# Fitting a minibinder to a bacterial hemerythrin-like protein

The surface covered by this 67-residue minibinder spans two helices and a neighboring loop of a bacterial hemerythrin-like domain-containing protein. It presents leucines, methionines and a phenylalanine, along with charged glutamates and arginines.

Target sequence: MPLIEWDENFSVNIDRIDREHRKLIGLINQLHEAMLEQKAQKAMTAIVTEMVDYAQTHFATEELYMEEFRYPDLDLHRVEHQKFIEKTDELRKRVSQGEFVLSLEVMRFLRDWLKGHILGTDKKYAPFLNENGIT

Starting binder: DKLKEEFKKLSAKVVEADEFSEEIYKEFKEILEKYGVSEKKGLEVIFKVYMTDNEEEYEKYFSELLQ

All structures and outcomes here are computed predictions, not laboratory measurements. Each design is made from, and compared with, the best one so far, called the reference. Substitutions are always in the binder.

## 1. E44D + F47I

What happens when two side chains in binder helix 3 shrink? E44 touches target L36, while F47 nestles among target H32, M35, L36, L102, L104 and M107.

The modelled interface deteriorates, and the binder cannot be placed reliably. Isoleucine may fill the hydrophobic patch less fully than phenylalanine, though either substitution could be responsible.

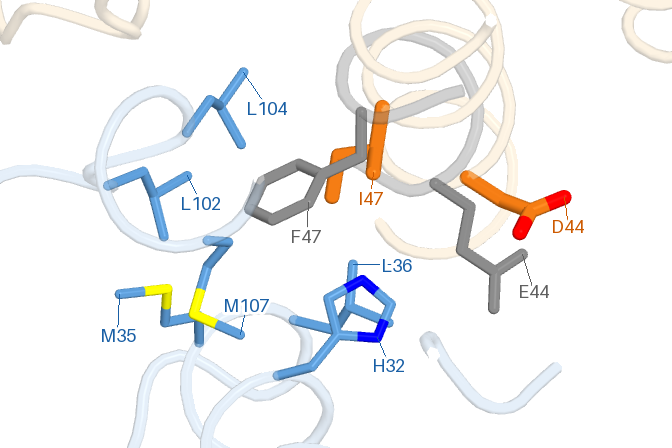
F47I and E44D near target H32, M35, L36 and L104, with old side chains gray, new ones orange and target residues blue. Throughout, dashed lines are the polar contacts of just the one model drawn; the description keeps to bonds found in a majority of the models.

## 2. L43E + D53E

Can glutamate replace both L43, which rests against target L36 and Q38, and D53, which forms a salt bridge with target R108?

The predicted loss is large, leaving no trustworthy pose. A charge beside a leucine may be costly, and a longer acid may misalign the salt bridge.

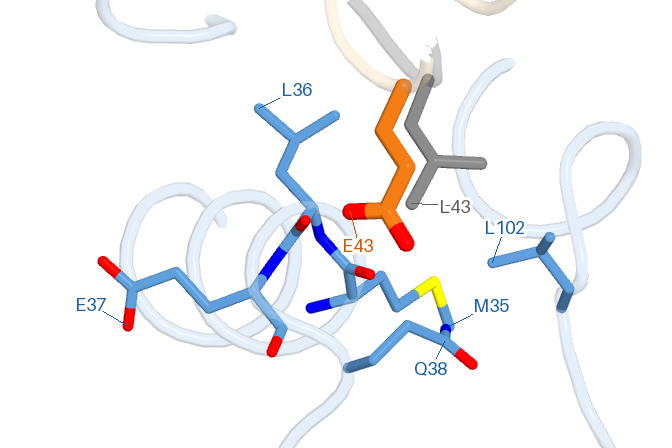
L43E, overlaid on the reference pose, near target L36, E37 and Q38.

## 3. F47W + M51T

How does a larger ring on the hydrophobic patch fare alongside a smaller neighbor? M51 lies against target M107, R108 and R111, with a backbone hydrogen bond to R111.

This design is predicted to bind far more weakly, and its placement is uncertain. Tryptophan may crowd the space F47 occupies, while threonine lacks methionine's reach.

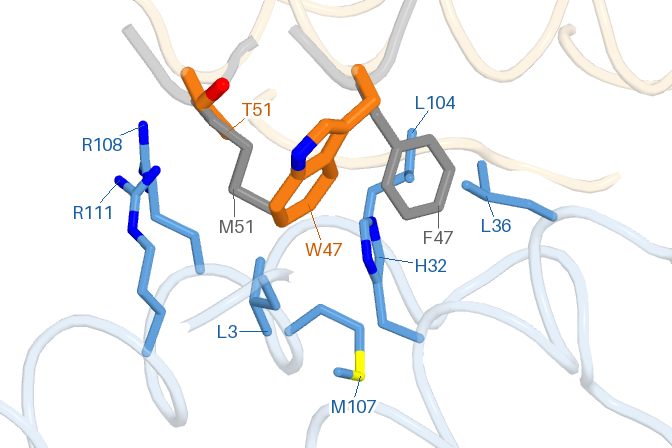
F47W and M51T near target H32, L36, M107 and R111.

## 4. K40M + L43A

What if K40, which pairs with target E33 and E37, becomes neutral, and L43 is trimmed back from target L36 and Q38?

The modelled interface deteriorates sharply, with no settled pose. Removing charge pairing and nonpolar contact together plausibly loosens this end of helix 3.

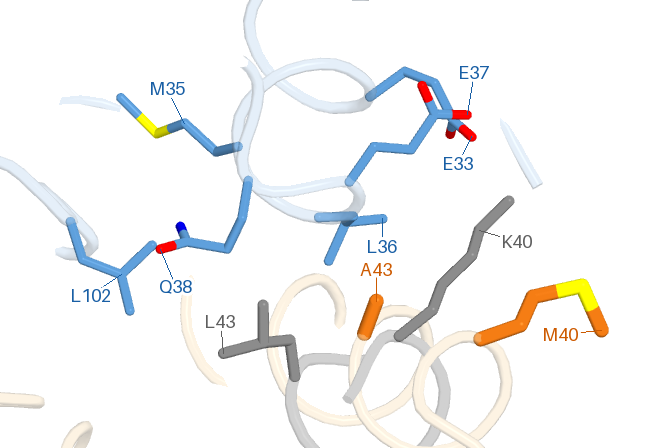
K40M and L43A, overlaid on the reference pose, near target E33, L36 and E37.

## 5. F20V + K40I

Do branched hydrophobic residues suit these positions? F20 touches target L102 and L104 from a binder loop, and K40 supplies the salt bridges to target E33 and E37.

The pair is predicted to diminish binding. I40 only grazes target L36 and E37, and V20 keeps target L102 but loses L104. New backbone hydrogen bonds from binder V20 and D18 to target L102, L104 and E105 apparently fail to compensate.

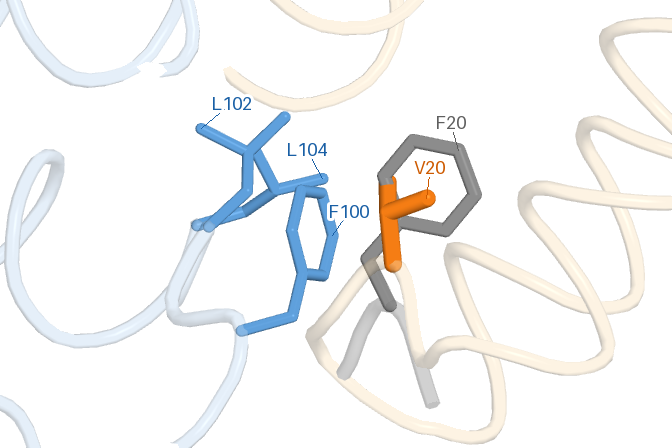
F20V beside target F100, L102 and L104.

## 6. Y25V + Y50K

What comes of replacing two tyrosines? Y25 hydrogen-bonds to target Q38 and contacts F100 and L102, while Y50 lies against target L104, E105 and R108.

The result is a large predicted loss, without a dependable pose. Both rings probably provide useful contact area, and lysine may also be repelled by target R108.

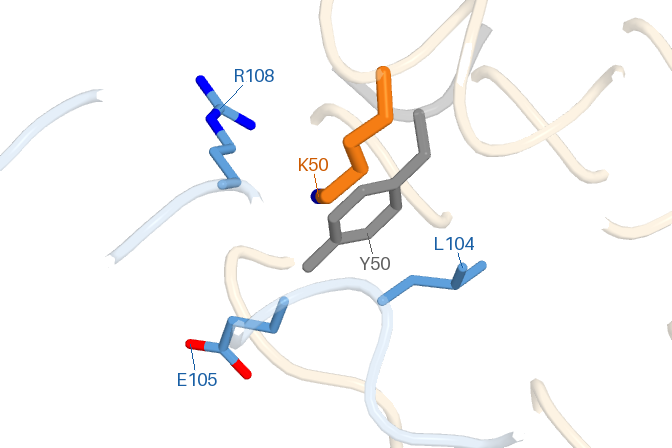
Y50K beside target L104, E105 and R108.

## 7. E33K + F47I

How does isoleucine at F47's hydrophobic site fare when paired with a charge reversal at the binder's own E33, which has no stable target contact?

Binding is predicted to weaken. K33 makes no lasting contact either, and I47 reaches only target L36 and L104. That shrunken footprint is the likely cause, consistent with design 1, although neither design isolates it.

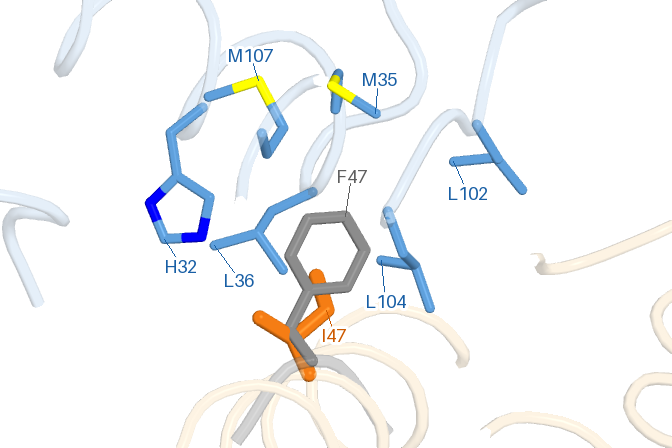
F47I among target H32, M35, L36, L102, L104 and M107.

## 8. F47D + M51E

Can acids stand in for F47 on the hydrophobic patch and M51 beside target M107, R108 and R111?

They are predicted to diminish binding greatly, and no reliable arrangement emerges. Burying aspartate among leucines and methionines would strip away its water without offering a countercharge, a likely part of the penalty.

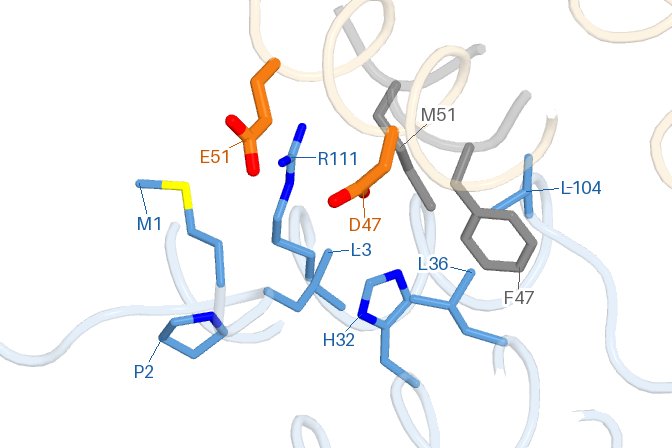
F47D and M51E near target L3, H32, L36, L104 and R111.

## 9. S21A + D53E

What do two conservative loop substitutions do? S21 just brushes target F100, and D53 pairs with target R108.

The modelled interface deteriorates badly, leaving the pose unresolved. D53E also appears in design 2, which suggests that the acid's length matters, but S21A could instead disturb its own loop.

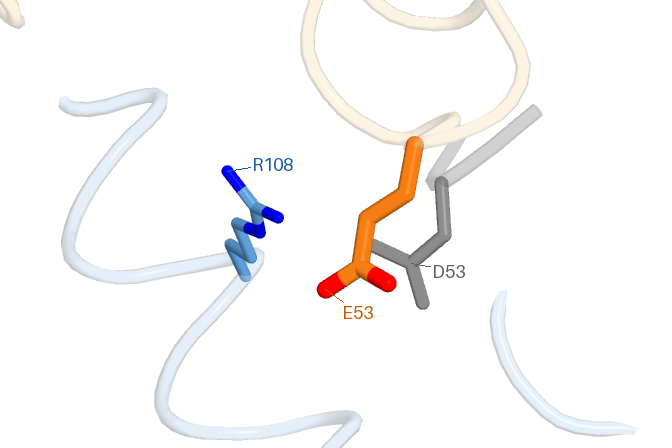
D53E, overlaid on the reference pose, beside target R108.

## 10. D18G + K48R

What follows from changing D18, which only skims target E105, and K48, which has no consistent target contact?

This design is predicted to bind far more tightly and becomes the reference. G18 forms backbone-to-backbone hydrogen bonds with target L104 and E105. Nearby, binder E19 gains a salt bridge to target R94 and contact with S103, and binder F20 reaches target F100.

R48 makes no steady contact, so the loop is the likelier explanation. Glycine may ease a close backbone approach while removing a negative charge beside target E105.

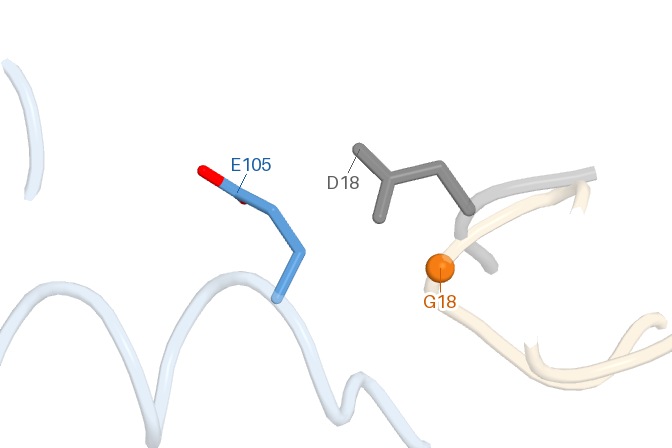
D18G beside target E105.

## 11. G18H + M51E

What if histidine replaces G18, backbone-bonded to target L104 and E105, while glutamate replaces M51 against target M107, R108 and R111?

The outcome is a predicted loss. H18 keeps the backbone bonds. E51 gains a salt bridge to target R111 but gives up M107 and R108, and binder K40 loses target E37. The new charge pair seems a poor trade for methionine's packing, though histidine may carry its own cost.

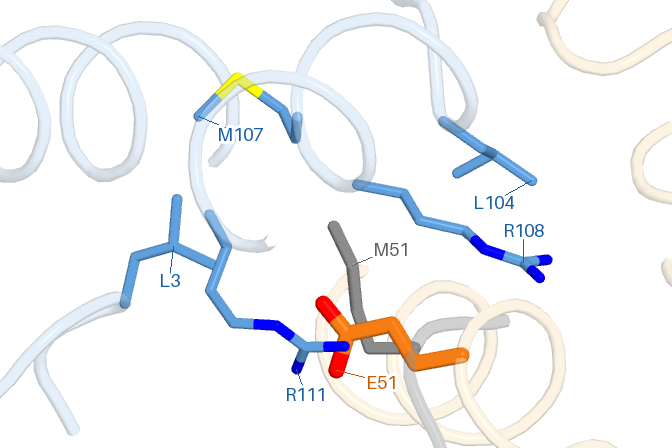
M51E near target M107, R108 and R111.

## 12. L3I + V15I + K40R

How does the binder respond to three like-for-like swaps? Its L3 and V15 have no regular target partners, while K40 bridges to target E33 and E37 and touches L36.

The modelled interface improves, and all three substitutions carry forward. R40 retains both salt bridges and the L36 contact, and neither isoleucine engages the target. Arginine's broader charged group may suit the two acids, or the isoleucines may adjust helix 1. The contacts do not settle which.

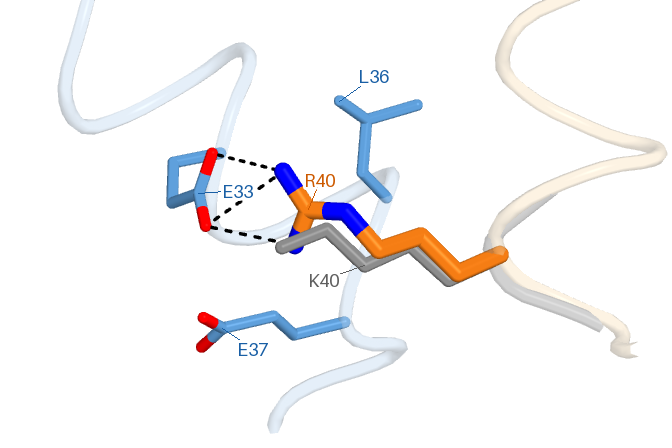
K40R beside target E33, L36 and E37.

## 13. E19P + I46V + F47Q

What is the effect of altering the loop and helix 3 together? E19 engages target R94 and S103, I46 touches target L104, and F47 covers the hydrophobic patch.

Predicted binding falls steeply, with no credible pose. Proline cannot form the salt bridge and restricts the backbone, while valine and polar glutamine offer less nonpolar surface. Any of these could contribute.

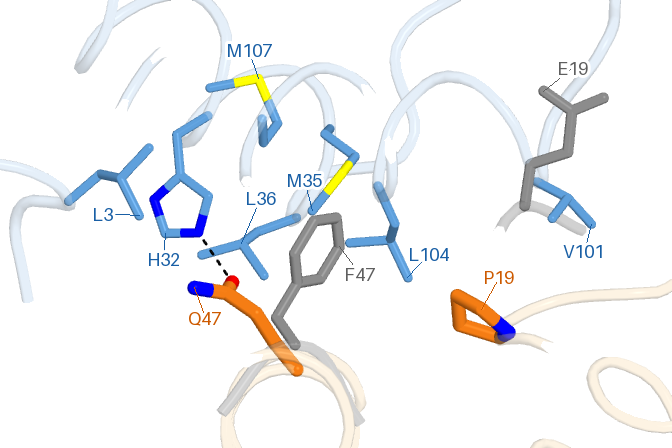
F47Q and E19P with target M35, L36, V101 and L104.

## 14. D1S + Y58Q

Does it matter if D1, at the binder's N-terminus, and Y58, in helix 4, change? Neither holds a contact with the target.

The pair is predicted to boost binding, making this the new reference. S1 and Q58 also lack steady contacts. Binder F47 now touches target S103, but the contacts offer no clear explanation for the gain.

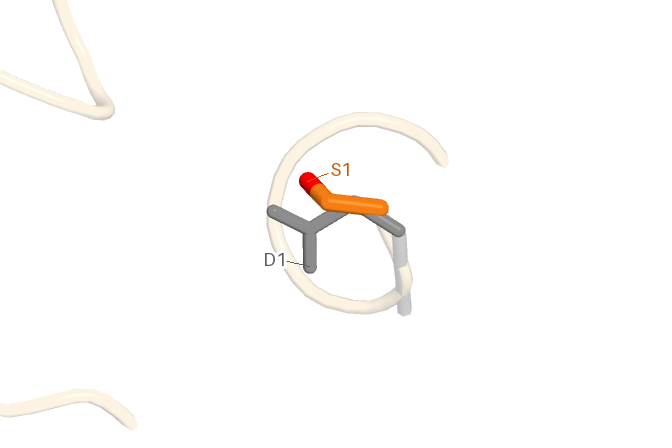
D1S, with no target residue near enough to draw.

## 15. F20D + Y25W

Can an acid and a larger ring replace two aromatics? F20 contacts target L102 and bonds to its backbone, and Y25 lies against target Q38, F100 and L102.

A large predicted loss follows. D20 still touches target L102 but loses the hydrogen bond, and W25 trades target Q38 for L104. Binder G18 loses its backbone bonds too, suggesting that the loop has been dislodged.

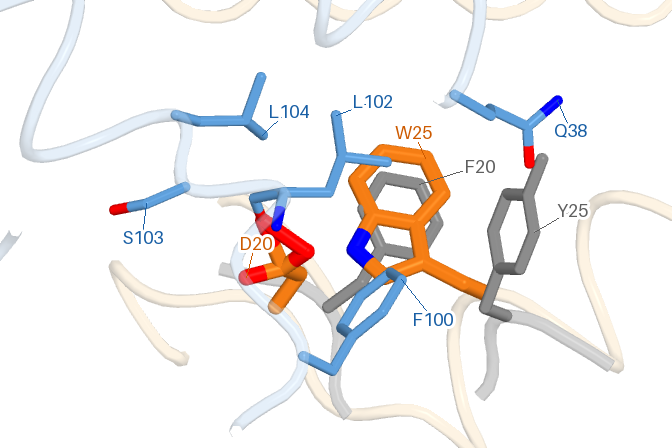
Y25W and F20D near target Q38, F100, L102 and L104.

## 16. Y25Q + L43F + E44D

What if the ring at Y25, against target Q38, F100 and L102, is removed while L43 and E44, both touching target L36, change size?

This design is predicted to bind much more weakly. F43 adds contact with target M35 and D44 hydrogen-bonds to target H32, but Q25 has no stable partner and G18's backbone bonds vanish. Extra contacts along helix 3 apparently cannot offset losses along the target loop.

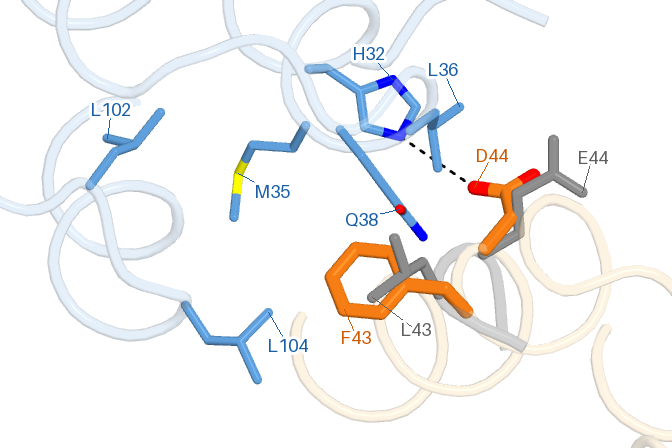
L43F and E44D near target H32, M35 and L36.

## What the predictions favor

The best overall is design 14, which carries D1S + L3I + V15I + D18G + K40R + K48R + Y58Q. It has a confidently modelled interface and is predicted to bind far more tightly than the starting binder.

Final binder: SKIKEEFKKLSAKVIEAGEFSEEIYKEFKEILEKYGVSERKGLEVIFRVYMTDNEEEQEKYFSELLQ

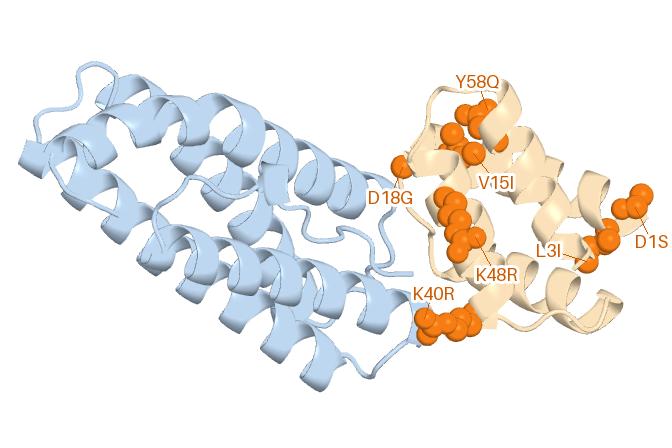
The final complex, with the target pale blue, the binder pale orange and side chains that differ from the start as orange spheres.

Because substitutions always come in groups, preferences at single positions are inferences. On helix 3, the predictions favor phenylalanine at 47 to cover the target's hydrophobic patch, supported by nonpolar L43, I46 and M51 and aromatic Y50. Complementary charges flank this core: a positive residue at 40 for target E33 and E37, and aspartate at 53 for target R108.

Along target residues 100 to 105, they favor close backbone pairing, with binder G18 and F20 making the hydrogen bonds, binder Y25 packing alongside, and binder E19 reaching to target R94.

They disfavor smaller, bulkier or polar replacements for F47, acids at 20, 43 or 51, a neutral residue at 40, glutamate at 53, and replacing Y25 or Y50. Contacts added elsewhere do not appear to repay the loss of the loop's backbone hydrogen bonds.